# Exploring a minibinder against inosine/xanthosine triphosphatase

The target is inosine/xanthosine triphosphatase.

Target sequence: MIVIVASNNPVKIAAVRTAFLACMSGPPCEVRGTYADSGVSDQPISDDETREGARNRAMDAKRREPDADYWVGLEGGIATIDDSLQAFAWMAVCDPHGRIGMARSATLPLPPAIKDLVDGGMELGDANDRVFKTVNSKQGGGAFGLLTDGRYTREGIYAQTVALALVPLLHPLFESRHSL

Starting binder sequence: MTQQELLDLMNEVMANFSPEALEDMRELFAGGGDPTDPDFLEVGEELSKFYTIDEMKKEIKQAERDPPLDDNPNDEYYLFFAQTALLFLEKRAQ

Modelled complex:
């Protein structure tokens, strides 16, 4: 089984490998990356834009690497919900038959200081650097690890979300109504 | 080099770097310096072969966004690999 990840980032590839090993039976997966275009802004600002980015990355990965079994798009995004800036990611998994399974991660509420900087036009990465570097220089790390006291990581959340995106492709209850 | 061989190389290089090397790379790139480590340069050169300049710039922006949201040092190494790959692309375009 060959799985193409729409990123050459080893952390994203490892998350996809973890999800496929957990959900797929049979021999070990070959999981490797490729560049893929999201077709959306560099920082998606809505749930819909983030979802479209994930779908586009999976489809572009399939176009670039057609000789594989699965193609996985991962797109991070943010959105403001009830005056809270929320971070999340969408996952899109395309199978050999052209079916697409999709899931969104749990959202992470971001501190008001980050929201104020982003609302003022700062990119999320720069806002995170400014705020989180002043709070905990010893551990470094991203928002998930810092804000959750190490209970969750982005890689772990991504693996879980990819596993959820596989559900519509693998579970027999997602076949036609007549196969229930 | 294939994409699978590139993935294997990236993982091998990252596994061999110490926490001190990661901090040295942070200071280097924050100061606008160029990497000199031969294994790091090899990854950057091979990664560059899969991208145009515009695609690599987009990849760097994505990688800059990802590391602030991740506590995995390998995300930060990937940002540095991508920045190194852009240097190779820009030199070839001149």
């Amino acid at each position: 089984m060959i799985v193409i990840v729409a990123s050459n980032n080893p952390v994203k590839i490892a998350a996809v490998r973890t999800a496929f090993l957990a959900c797929m039976s049979g021999p070990p997966c070959e999981v490797r990356g490729t560049y893929a275009d999201s077709g959306v802004s560099d920082q998606p600002i809505s749930d819909d834009e983030t979802r479209e980015g994930a779908r586009n990355r999976a489809m572009d990965a399939k176009r670039r690497e057609p000789d594989a079994d699965y193609w996985v798009g991962l797109e991070g995004g943010i959105a403001t919900i009830d005056d809270s800036l929320q971070a999340f990611a969408w996952m899109a998994v395309c199978d050999p038959h052209g079916r697409i399974g999709m899931a969104r991660s749990a959202t992470l509420p971001l501190p008001p200081a980050i929201k104020d900087l982003v609302d003022g036009g700062m990119e999320l990465g720069d806002a995170n650097d400014r705020v989180f570097k002043t709070v905990n220089s010893k551990q470094g790390g991203g928002a998930f690890g810092l804000l959750t006291d190490g209970r969750y990581t982005r890689e772990g959340i991504y693996a879980q979300t990819v596993a959820l995106a596989l559900v519509p492709l693998l579970h027999p209850l997602f076949e036609s109504r007549h196969s229930l | 080099m294939t994409q699978q061989e590139l993935l294997d190389l990236m993982n091998e290089v990252m596994a061999n770097f110490s926490p001190e090397a990661l901090e040295d790379m942070r200071e280097l790139f924050a100061g606008g310096g160029d990497p000199t480590d031969p294994d790091f340069l090899e990854v950057g050169e091979e990664l560059s072969k899969f991208y145009t300049i515009d695609e690599m710039k987009k990849e760097i922006k994505q990688a800059e966004r990802d590391p602030p949201l991740d506590d995995n040092p390998n995300d930060e190494y990937y940002l540095f690999f991508a920045q190194t790959a852009l240097l190779f692309l820009e030199k070839r375009a001149q």

Every structure and binding outcome here is a computational prediction, not a measurement.

## Pro67 to Val

Does Pro67 to Val undermine what the starting binder already does well against the target? No, it builds on it, with a large predicted gain, and becomes the running best.

Pro67, in the binder's fourth helix, only grazes target Gly142, and valine makes no lasting target contact. Binder Arg65 also trades a hydrogen bond to target Gly76 for one to Gln43. These contacts hardly explain the gain. Perhaps valine steadies the helix by supplying the backbone hydrogen that proline lacks.

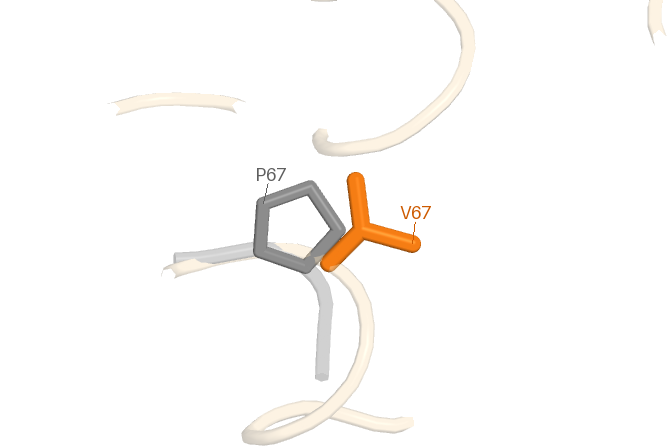
Pro67 to Val, with the old side chain gray and the new one orange; target residues, otherwise blue, are too distant to appear. These views use one predicted model apiece and draw its polar contacts as dashes; the text goes by what most predictions agree on, which may be fewer bonds.

## Glu55 to Tyr

Does Glu55 to Tyr weaken or strengthen binding? It greatly weakens predicted binding, so glutamate stays.

Glu55, also in the fourth helix, rests against target Tyr35 and forms a salt bridge with target Arg64. Tyrosine keeps the first contact and adds target Ala36, but cannot pair charges, a likely cause of the drop. Binder Gln3 and Leu7 lose packing too.

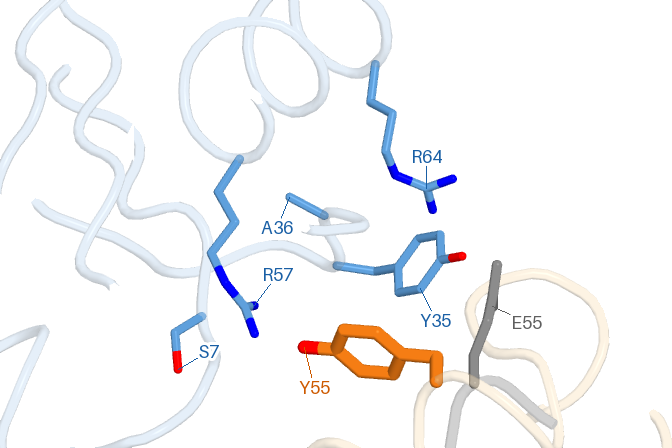
Glu55 to Tyr beside target Tyr35, Ala36 and Arg64.

## Gln3 to Glu and Glu55 to Gln

How does the mutant with Gln3 to Glu and Glu55 to Gln stack up against the running best? It is predicted to fall far behind.

In the binder's first helix, Gln3 touches target Thr34 and hydrogen-bonds to the backbone of target Gly33, while glutamate holds neither. Gln55 still meets target Tyr35 but loses the bridge to Arg64. Either replacement could be responsible.

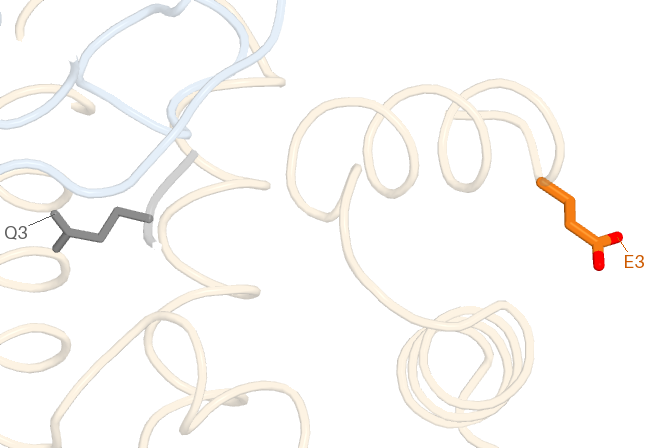
Gln3 to Glu, with the old binder overlaid on the new pose and no target residue near enough to draw.

## Asp66 to Ala and Asp75 to Gly

Would you expect Asp66 to Ala with Asp75 to Gly to improve or spoil binding? The pair badly spoils predicted binding.

Binder Asp66 forms salt bridges with target Lys12 and Arg154. Asp75, in the binder's fifth helix, also pairs with Arg154 and hydrogen-bonds to target Asn9. Alanine and glycine make none of these bonds, which probably leaves this positive patch poorly matched.

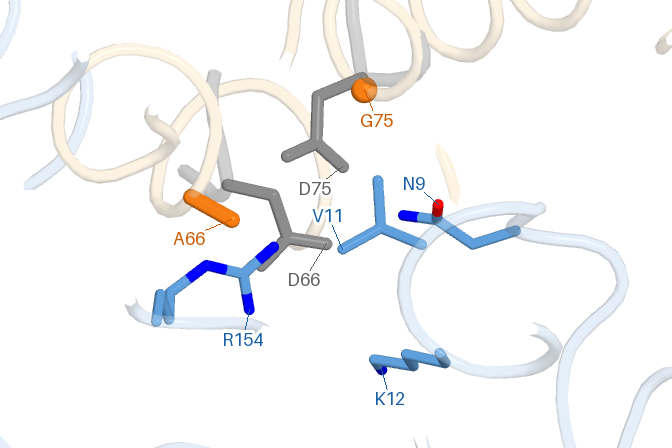
Asp66 to Ala and Asp75 to Gly near target Asn9, Val11, Lys12 and Arg154.

## Asp66 to Thr

Does Asp66 to Thr undermine what the running best does well? Yes, modelled binding declines.

Threonine still leans on target Arg154, but the salt bridges to it and to target Lys12 disappear. Since binder Asp75 is unchanged, this mutant suggests that the charge at position 66 matters in itself.

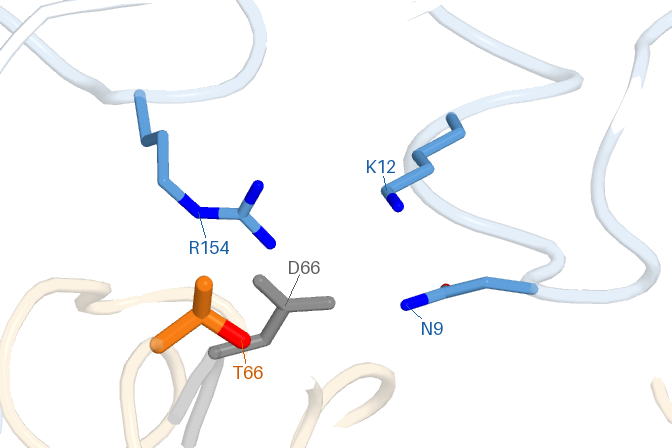
Asp66 to Thr facing target Asn9, Lys12 and Arg154.

## Arg65 to Lys and Tyr78 to His

Do Arg65 to Lys and Tyr78 to His weaken or strengthen binding? Together they are predicted to weaken it sharply.

Like arginine, lysine lies against target Asp42 and Gln43, but it loses the hydrogen bond to Gln43 and the salt bridge to target Glu123. In the fifth helix, histidine keeps tyrosine's contacts with target Asn8, Asn9 and Pro10. Preserving a charge and a ring seems insufficient, though the two effects cannot be separated.

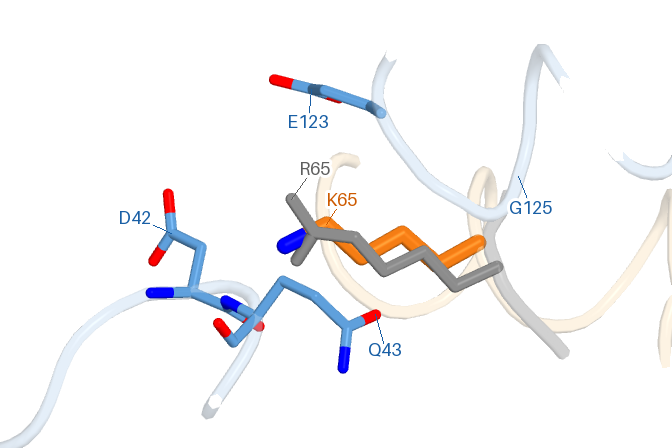
Arg65 to Lys among target Asp42, Gln43 and Glu123.

## Gln62 to Asp and Pro68 to Ala

Where does the mutant with Gln62 to Asp and Pro68 to Ala stand against the running best? It comes out ahead in predicted binding, and both replacements carry forward.

Binder Gln62 only brushes target Arg57, whereas aspartate forms a salt bridge with it, despite the like charge of target Glu75 nearby. Binder Ala68 keeps proline's backbone hydrogen bond to target Ala143 and exchanges packing against target Asn128 for a backbone hydrogen bond. The added charge pair, a more accommodating helix end, or both may help.

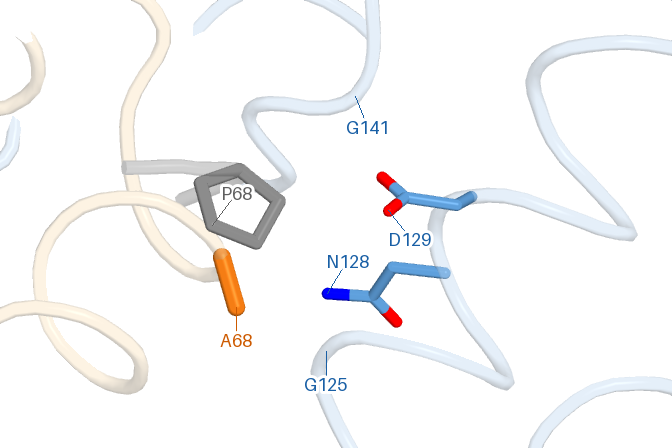
Pro68 to Ala near target Gly125, Asn128 and Asp129.

## Asp66 to Tyr

Can you tell whether Asp66 to Tyr tends to improve or spoil binding? It spoils computed binding severely.

The ring lies against target Lys12, Gly76 and Arg154, and tyrosine hydrogen-bonds to the Gly76 backbone. However, aspartate's salt bridges and its hydrogen bond to target Asn9 are gone. Extra packing apparently cannot substitute for negative charge here.

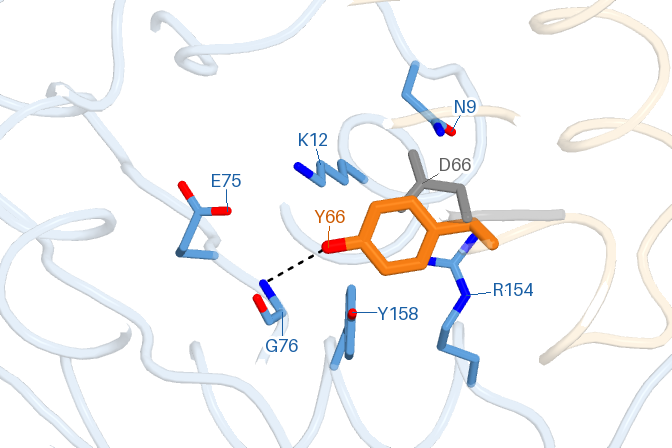
Asp66 to Tyr amid target Asn9, Lys12, Gly76 and Arg154.

## Leu69 to Gln

Does Leu69 to Gln undermine the running best? No, it keeps pace in the predictions, though it is not adopted.

At the end of the binder's fourth helix, Leu69 bonds backbone to backbone with target Phe144. Glutamine retains that bond and adds one to target Ala143. Because these bonds use the main chain, the side chain may matter little in this design.

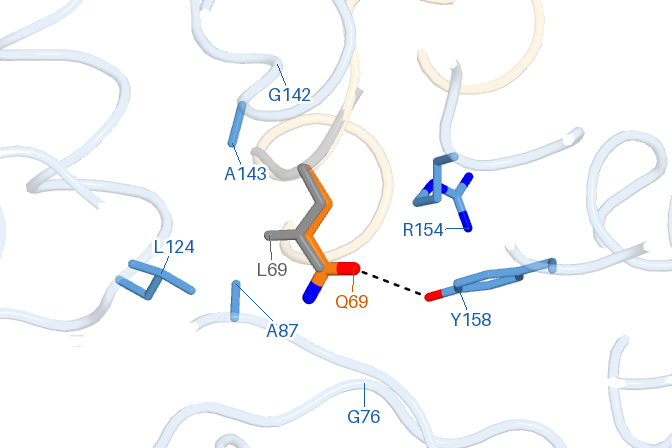
Leu69 to Gln near target Ala87, Leu124 and Ala143.

## Gln4 to Asp and Tyr78 to Phe

Do Gln4 to Asp and Tyr78 to Phe weaken or strengthen binding? Neither; predicted binding is steady, and the running best stays.

Binder Gln4 scarcely reaches the target. Aspartate gains a salt bridge to target Arg32 but approaches negative Glu30 on the same strand, so the effects may cancel. Phenylalanine covers target Asn8, Asn9 and Pro10 as tyrosine does, suggesting that the hydroxyl is dispensable.

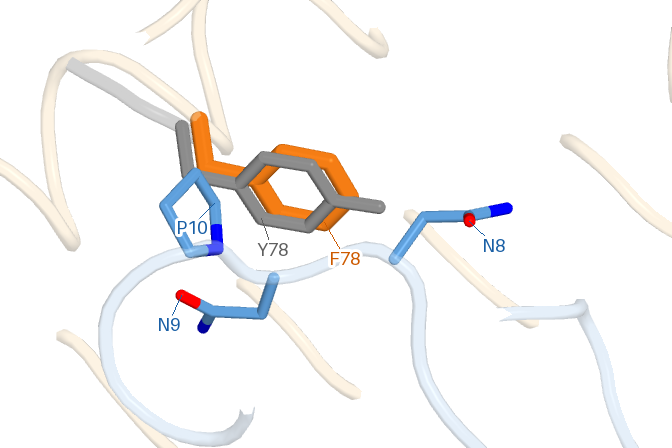
Tyr78 to Phe against target Asn8, Asn9 and Pro10.

## Glu55 to Leu and Asp70 to Gln

How does Glu55 to Leu with Asp70 to Gln stack up against the running best? This mutant trails in modelled binding.

Leucine keeps contact with target Tyr35 but gives up the Arg64 salt bridge. In the binder's loop, Gln70 still touches target Arg154, though its hydrogen bond shifts away from that residue's backbone. The missing bridge is a plausible cause, as with tyrosine and glutamine at 55, but it is not isolated here.

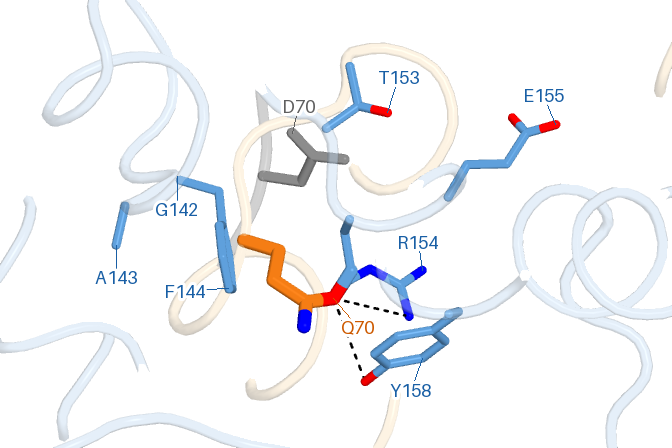
Asp70 to Gln beside target Phe144, Thr153 and Arg154.

## Arg65 to Phe and Asp71 to Glu

Would you say that Arg65 to Phe with Asp71 to Glu improves or spoils binding? The pair is predicted to do neither, and is not kept.

Phenylalanine surrenders arginine's salt bridge to target Glu75 and its hydrogen bonds to the target backbone, but nestles against target Gln43, Pro44, Gly76, Gly77 and Leu124. In the binder's loop, Glu71 meets target Gly141, where aspartate makes only glancing contacts. New packing may offset the lost polar bonds.

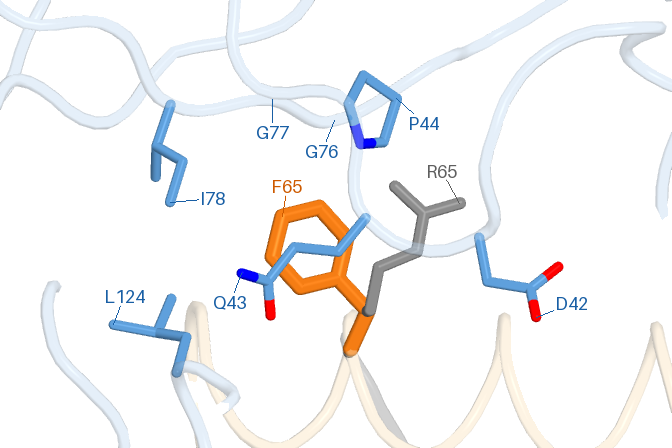
Arg65 to Phe among target Gln43, Pro44, Gly76, Gly77 and Leu124.

## Met10 to Thr and Tyr78 to Asn

Do Met10 to Thr and Tyr78 to Asn undermine what the running best does well? Yes, predicted binding falls steeply.

Met10, in the binder's first helix, rests on target Pro10, a contact the shorter threonine loses. Binder Asn78 still touches target Asn9 and Pro10 but lets go of Asn8. Binder Leu7 also leaves the proline, so thinner nonpolar cover there may explain the combined loss.

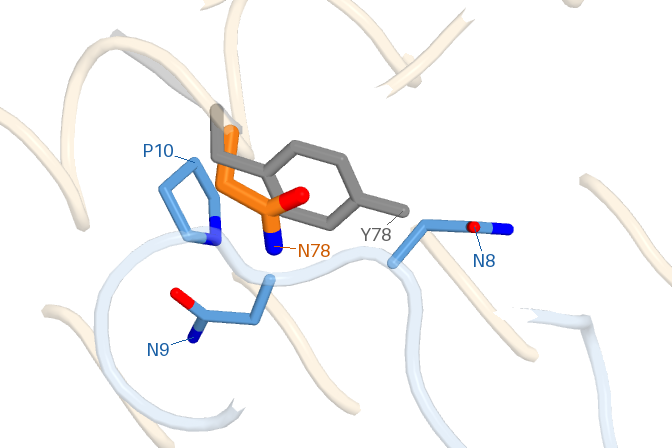
Tyr78 to Asn beside target Asn8, Asn9 and Pro10.

## Arg65 to Tyr and Asp70 to Ser

Do Arg65 to Tyr and Asp70 to Ser weaken or strengthen binding? They strengthen predicted binding, and this mutant becomes the running best.

Tyrosine loses arginine's bridge to target Glu75 but removes a positive charge near target Arg57. It fits against target Gln43, Gly76, Gly77 and Leu124 and, unlike phenylalanine, hydrogen-bonds to the backbones of target Gly77 and Phe88. Binder Ser70 trades aspartate's contacts with target Arg154 for backbone bonds to Phe144 and Gly145, while binder Leu69 and Asp71 settle against Phe144. Either replacement could supply the gain.

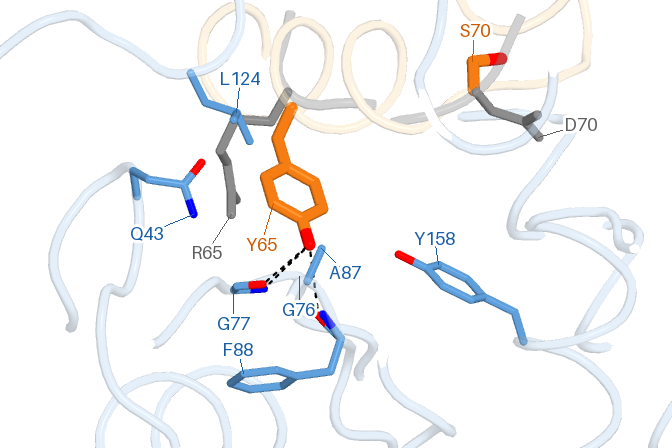
Arg65 to Tyr and Asp70 to Ser with target Gln43, Gly77, Phe88 and Leu124.

## Glu59 to Tyr

How does the Glu59 to Tyr mutant compare with the running best? Its computed binding lags far behind.

Glu59, in the binder's fourth helix, only skims the target. Tyrosine meets target Tyr35 and hydrogen-bonds to the backbones of target Thr34 and Ala36. Meanwhile, binder Ser70 loses its bond to target Gly145, and binder Asp71 leaves target Phe144. The local gains may come at the loop's expense, but the contacts do not clearly explain so large a drop.

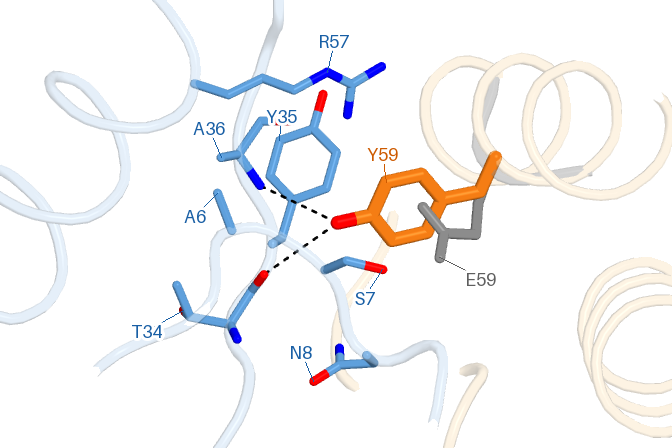
Glu59 to Tyr near target Thr34, Tyr35 and Ala36.

## What this target wants from a binder

The best design overall carries Gln62 to Asp, Arg65 to Tyr, Pro67 to Val, Pro68 to Ala and Asp70 to Ser. It ranks far above the start in predicted binding, with a confidently modelled interface.

Final binder sequence: MTQQELLDLMNEVMANFSPEALEDMRELFAGGGDPTDPDFLEVGEELSKFYTIDEMKKEIKDAEYDVALSDNPNDEYYLFFAQTALLFLEKRAQ

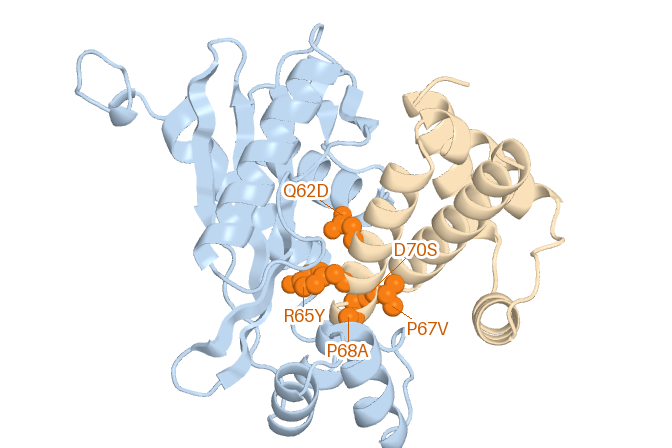
The final complex, with the target pale blue, the binder pale orange and side chains that differ from the start as orange spheres.

The predictions favor acidic binder residues facing the target's positive charges: Asp66 against Lys12 and Arg154, and Glu55 against Arg64. Binder Asp62 and Asp75 fit the same pattern, although their evidence comes from paired replacements.

They also favor nonpolar cover over target Pro10 from binder Leu7, Met10, Met14 and a tyrosine or phenylalanine at 78. At binder position 65, a ring that can hydrogen-bond does well alongside serine at 70. Valine is strongly preferred to proline at 67, just before binder residues 68 to 70 pair with the target's backbone.

The changes to avoid, by these predictions, are removing the charge at binder positions 55 or 66, placing tyrosine at 59, and shrinking the side chains at 10 and 78 together.